# Designing a nanobody against a KTSC domain-containing protein

A lysine on a helix of the target, a KTSC domain-containing protein, sits at the heart of this site. It has charged neighbors on one side and aromatic residues on nearby strands.

Target: MDRTPVSSSNLRSVGYDPESQTLEIAFNSGGVYQYYDVPESVYRGLMNAASHGKYHARHIKDRFRYAKVG

Starting nanobody: QVQLQESGGGLVQAGGSLRLSCAASGGSISGYKVAWFRQAPGKAREFAAGITRSGSSTDYEDSVKGRFTISRDNAKNTMYLQMNSLKPEDTAVYYCAAIESTTDSTDFPQDFYDYWGKGTQVTVSS

All structures and changes in binding here come from computation, and none is confirmed by experiment.

Numbering is sequential along each chain, with no antibody scheme. Mutations are always in the nanobody, and positions 99 to 114 belong to its CDR3 loop. Lower-numbered contact partners, including that lysine, Lys61, belong to the target. Each mutant is compared with the parent, the best design so far.

## Mutant 1

Problem: What do Glu100Tyr, Pro109Asn and Phe112Val do together?

Solution: Predicted affinity is lower, and the parent stays. In the parent, Glu100 forms a salt bridge with Arg58, Pro109 rests on Tyr33 and Tyr66, and Phe112 nestles among Phe27, Tyr33, Tyr35, His56, Lys61 and Tyr66. The mutant cannot be placed reliably, but losing both a charge and a large ring is plausibly costly.

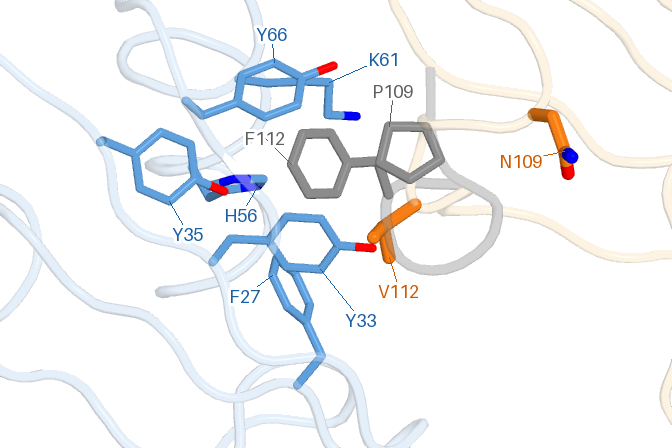
Phe112Val and Pro109Asn on the parent's pose near Phe27, Tyr33 and Tyr66, with old side chains gray, new ones orange and target residues blue. Only one of the repeated predictions is pictured each time, with dashes for its possible hydrogen bonds; the discussion ignores those that don't recur across predictions.

## Mutant 2

Problem: How does the combination Glu100Ile, Phe112Asp and Asp114Gly fare?

Solution: It has lower predicted affinity and no dependable pose. It removes the acids paired with Arg58 and Lys61 and puts a charge where a ring meets aromatic neighbors. Any of these could be responsible.

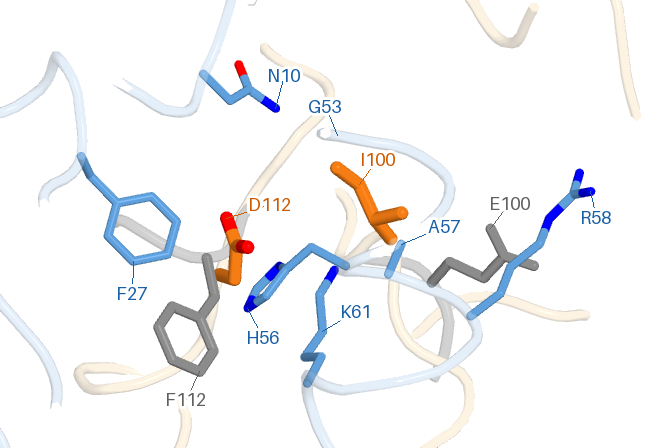
Phe112Asp and Glu100Ile on the parent's pose, with Phe27, Arg58 and Lys61.

## Mutant 3

Problem: What follows from Asp107Leu with Phe112Tyr?

Solution: Predicted affinity falls. Asp107 only grazes Tyr66 in the parent, while tyrosine adds a hydroxyl to the closely surrounded ring at 112. That may fit poorly, but the mutant's placement is too uncertain to tell.

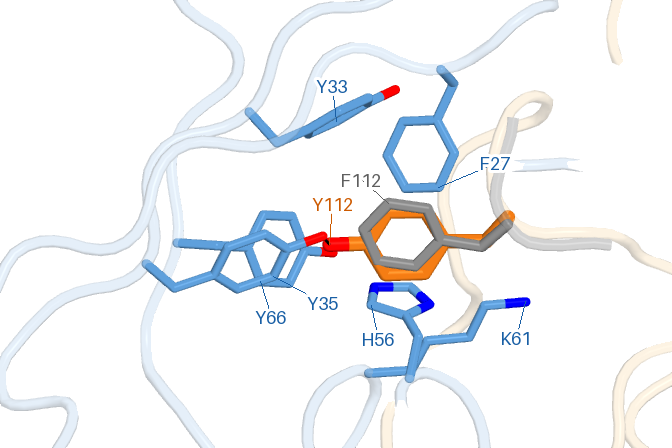
Phe112Tyr with Phe27, Tyr33, Tyr35 and Tyr66.

## Mutant 4

Problem: What happens when Ser101Ala and Asp111Gly shrink two side chains?

Solution: The result is lower predicted affinity, with no trustworthy pose. The parent's Ser101 hydrogen-bonds to Asp62, and Asp111 to Ser29 and Tyr33. Neither replacement has a side chain able to do so.

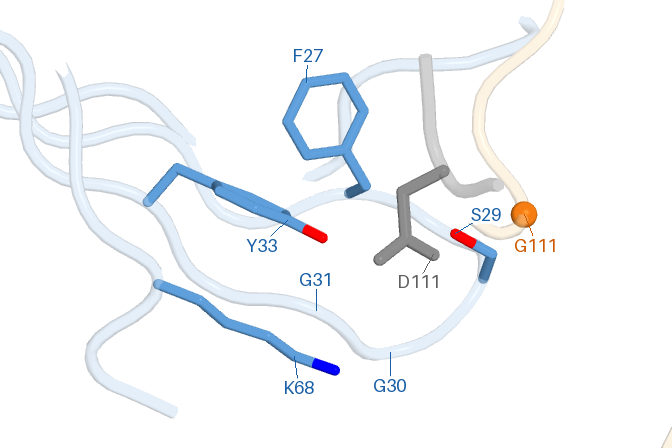
Asp111Gly on the parent's pose, with Phe27, Ser29 and Tyr33.

## Mutant 5

Problem: What does Asp111Trp do alone?

Solution: It lowers predicted affinity. Asp111 lies against Phe27 and Tyr33, which might seem to invite a ring, but tryptophan is bulky and cannot accept hydrogen bonds as a carboxylate does. The pose is unresolved, so this reason is an inference.

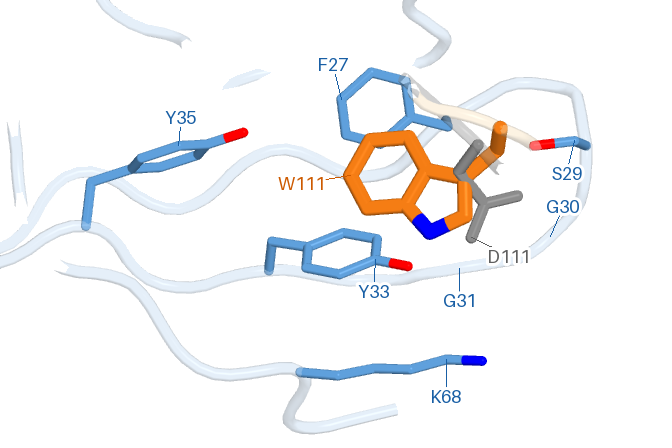
Asp111Trp on the parent's pose, with Phe27, Ser29, Tyr33 and Lys68.

## Mutant 6

Problem: What comes of making two positions hydrophobic with Ser101Ile and Asp114Met?

Solution: Predicted affinity is much higher, and this mutant becomes the parent. Position 114 gives up its salt bridge with Lys61. Methionine instead lies against Asn10 and Lys54 and makes a backbone hydrogen bond to Asn10. Ile101 loses the serine's bond to Asp62 and just brushes Lys61. The new packing at 114 is the likelier benefit, though it is not tested alone.

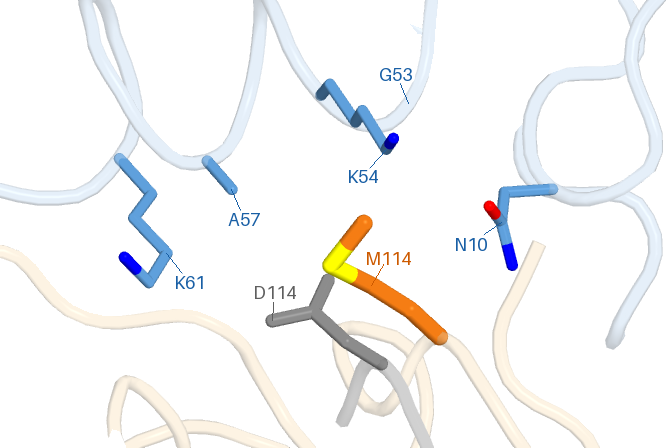
Asp114Met with Asn10, Gly53, Lys54 and Lys61.

## Mutant 7

Problem: How do Gly31Asn in CDR1, Thr52Ser in CDR2 and the reversion Ile101Ser compare with the parent?

Solution: They give higher predicted affinity, and all are carried forward. The nanobody's positions 31 and 52 make no lasting target contact before or after. Ser101 lightly touches Asp62 as well as Lys61, Thr102 gains a backbone hydrogen bond to Asp62, and Met114 shifts its packing from Asn10 to Gly53. A small polar residue may suit this charged stretch better than isoleucine.

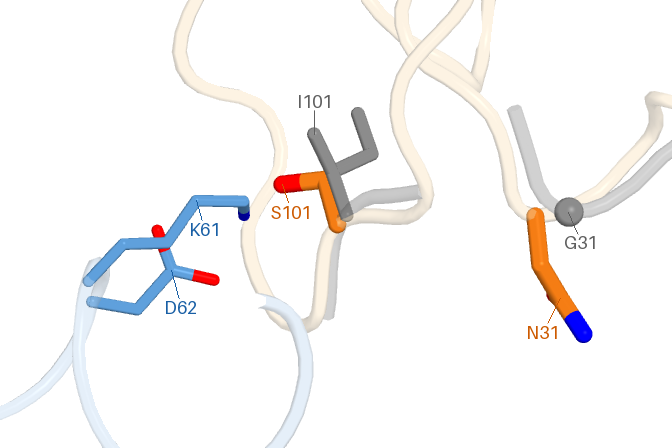
Ile101Ser and Gly31Asn, with the target's Lys61 and Asp62.

## Mutant 8

Problem: What is the effect of removing a hydroxyl with Tyr113Phe?

Solution: Predicted affinity rises, making this the new parent. Either ring only skims Asn10, so direct contact does not explain the gain. Elsewhere, Ser101 hydrogen-bonds to Asp62 and Asp107 to Tyr66, while Phe108 leaves Lys61. The loop may settle differently.

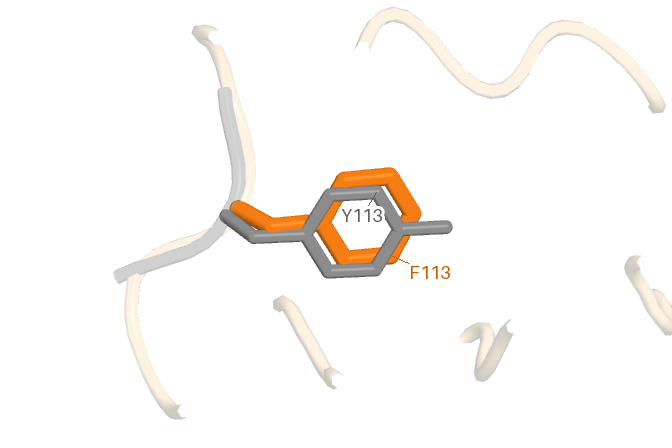
Tyr113Phe, with no target residue near enough to draw.

## Mutant 9

Problem: What happens with Lys33Glu in CDR1, plus Ser105Asp and Pro109Ala?

Solution: Predicted affinity is much lower, and the parent stays. The nanobody's position 33, previously without steady contact, now holds a negative charge near Asp62. Asp105 loses the serine's hydrogen bond to Asp62, and Ala109 scarcely reaches Tyr33 and Tyr66. Repulsion and lost packing may both contribute.

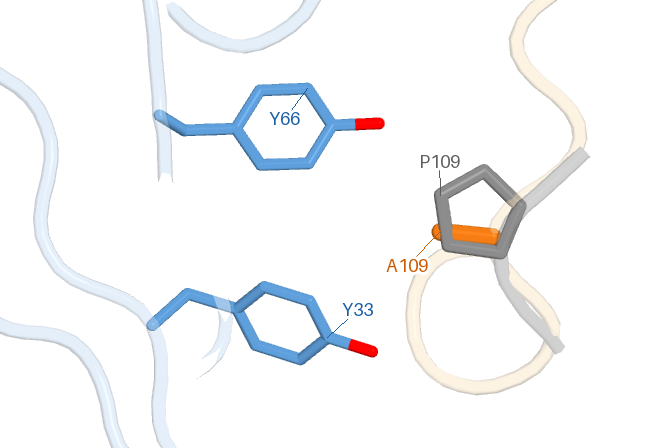
Pro109Ala with the target's Tyr33 and Tyr66.

## Mutant 10

Problem: What does swapping an acid for its amide, Asp111Asn, do?

Solution: Predicted affinity drops sharply. Asparagine keeps the packing on Phe27 and Tyr33 and the hydrogen bonds to Ser29 and Tyr33. It loses the salt bridge to Lys68 and the bond to the target's Gly31 backbone that Asp111 makes in this parent, and Pro109 slips off Tyr33. Since the shape hardly changes, the carboxylate itself appears to matter.

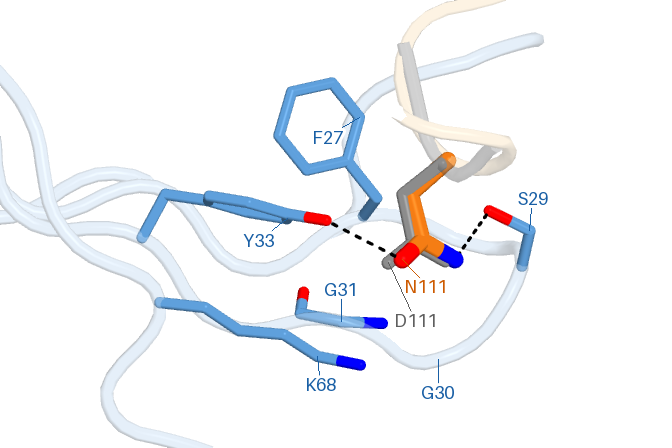
Asp111Asn with Ser29, Gly31, Tyr33 and Lys68 of the target.

## Mutant 11

Problem: How does Glu100Asp with Thr103Phe fare?

Solution: The pair has much lower predicted affinity. Asp100 retains the Arg58 salt bridge and the backbone bond to Lys61, and Phe103 adds contact with Arg63. However, Thr102 trades a hydrogen bond to Asp62 for one to the Arg58 backbone, and Asp107 comes close to Asp62. The shorter acid or the larger ring may displace the loop.

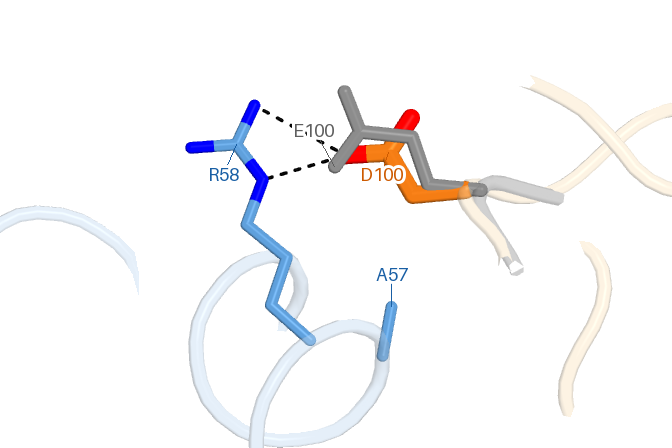
Glu100Asp with Ala57 and Arg58.

## Mutant 12

Problem: What do Ile99Glu, Ser105Asp and Pro109Leu do together?

Solution: They make predicted affinity much lower. Glu99 gains a salt bridge to Lys61 but loses isoleucine's packing on Ala57. Asp105 replaces a hydrogen bond to Asp62 with a like charge, and Leu109 loses Tyr33. Ser101, Asp111 and Phe112 also shed contacts, and the new ion pair does not appear to compensate.

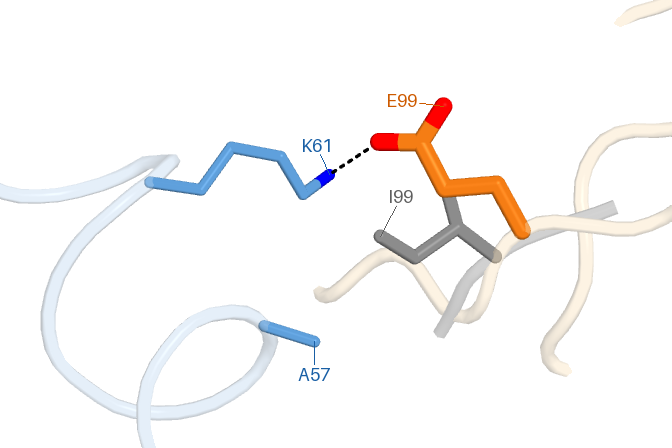
Ile99Glu with Ala57 and Lys61.

## Mutant 13

Problem: What is the result of Ile99Thr alone?

Solution: Predicted affinity falls steeply. Isoleucine packs against Ala57 and Lys61, whereas the smaller, more polar threonine hardly reaches either. This suggests a need for nonpolar bulk against the helix.

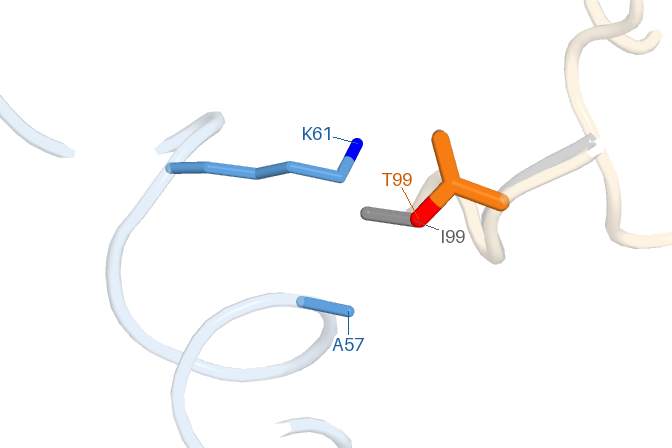
Ile99Thr with Ala57 and Lys61.

## Mutant 14

Problem: What about Ile99Leu combined with Glu100Gly?

Solution: This mutant's predicted affinity is much lower. Leu99 keeps Lys61 but misses Ala57. Gly100 preserves the backbone bond to Lys61 but has no side chain for Arg58. Pro109 also leaves both its tyrosines, and Phe112 loses Tyr35. The two mutations' effects cannot be separated.

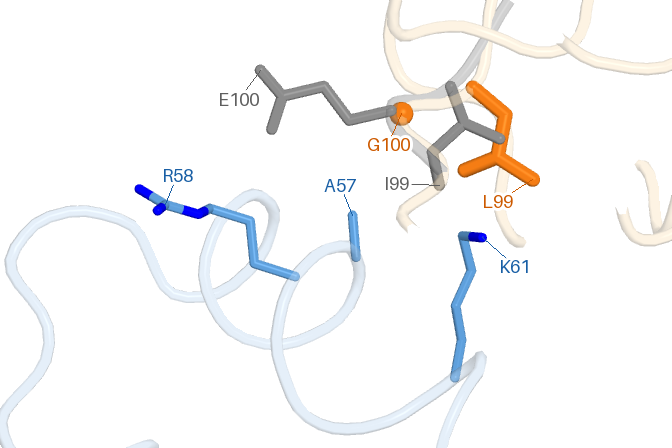
Glu100Gly and Ile99Leu with Ala57, Arg58 and Lys61.

## Mutant 15

Problem: How do Pro109Tyr, Asp111Met and Phe113Ser act together?

Solution: Predicted affinity is far lower, and no reliable pose emerges. The mutant replaces the proline resting on Tyr33 and Tyr66, the acid paired with Lys68 and the ring near Asn10. Given Asp111Asn, losing the acid is probably part of the cost.

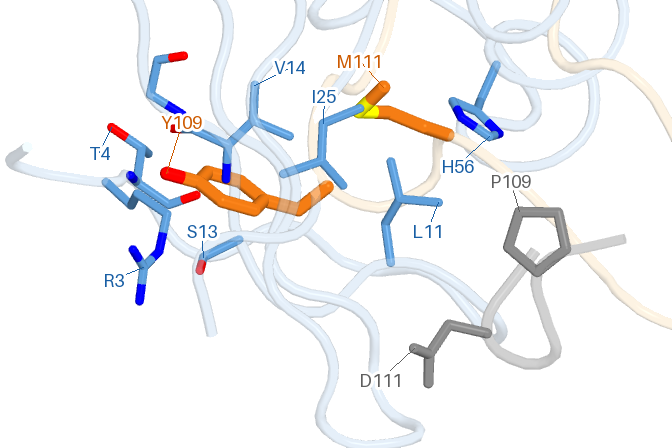
Asp111Met and Pro109Tyr on the parent's pose, with Arg3, Leu11, Ile25 and His56.

## Mutant 16

Problem: What do Ser30Arg and Asn31Gly in CDR1, with Ser52Thr in CDR2, change?

Solution: Predicted affinity is essentially unchanged, so the parent stays. None of these positions holds a steady target contact before or after. Two mutations undo those of mutant 7, hinting that its gain comes from Ser101, although Ser30Arg clouds the comparison.

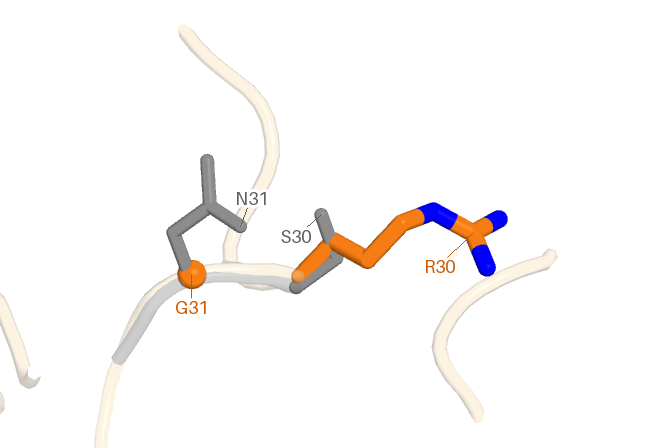
Ser30Arg and Asn31Gly, with no target residue within drawing distance.

## Mutant 17

Problem: What follows from Ser101Asp with Phe112Tyr?

Solution: Much lower predicted affinity follows. Asp101 gains a salt bridge to Lys61 but faces Asp62 with a like charge instead of a hydrogen bond. Thr102 loses its bonds to Asp62 and bonds to Arg63, while Thr103 gains one to Asp62. Tyr112 hydrogen-bonds to Tyr35 but no longer packs against it or Tyr66. Either mutation could be unsettling the loop.

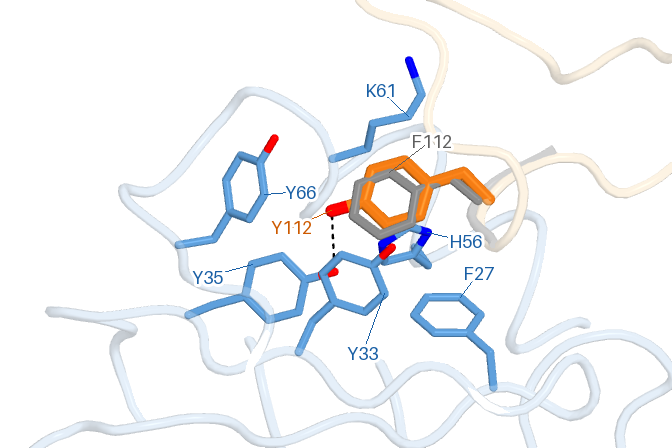
Phe112Tyr with Phe27, Tyr33, Tyr35 and Tyr66.

## What the target wants

The best design is mutant 8, which carries Gly31Asn, Thr52Ser, Tyr113Phe and Asp114Met. Its interface is modelled with confidence, and its predicted affinity is much higher than the starting nanobody's.

Final nanobody: QVQLQESGGGLVQAGGSLRLSCAASGGSISNYKVAWFRQAPGKAREFAAGISRSGSSTDYEDSVKGRFTISRDNAKNTMYLQMNSLKPEDTAVYYCAAIESTTDSTDFPQDFFMYWGKGTQVTVSS

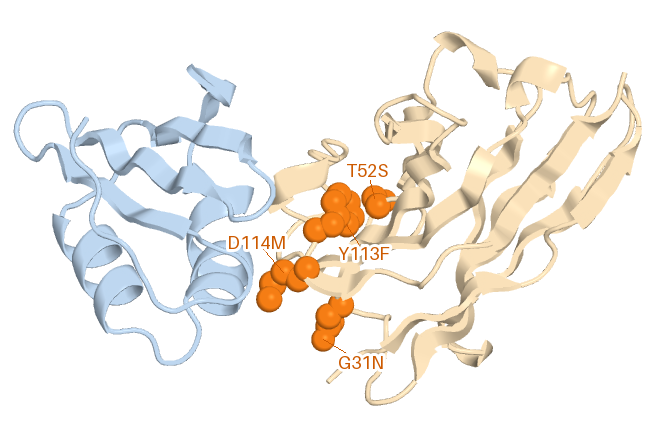
The final complex, with the target pale blue, the nanobody pale orange and side chains that differ from the start as orange spheres.

CDR3 carries the interface. Single mutations give the clearest guidance: the predictions favor aspartate at 111 facing Ser29, Tyr33 and Lys68, isoleucine over threonine at 99 against Ala57 and Lys61, and phenylalanine over tyrosine at 113.

On the looser evidence of combined mutations, they favor methionine at 114 against Gly53 and Lys54, glutamate at 100 for Arg58, and Pro109 and Phe112 against the target's aromatic residues. Around Asp62 they favor small, neutral hydroxyl side chains at 101, 102, 103 and 105.

The predictions argue against adding acids near Asp62, removing the charge at 111, or giving up close nonpolar packing to gain a salt bridge or hydrogen bond.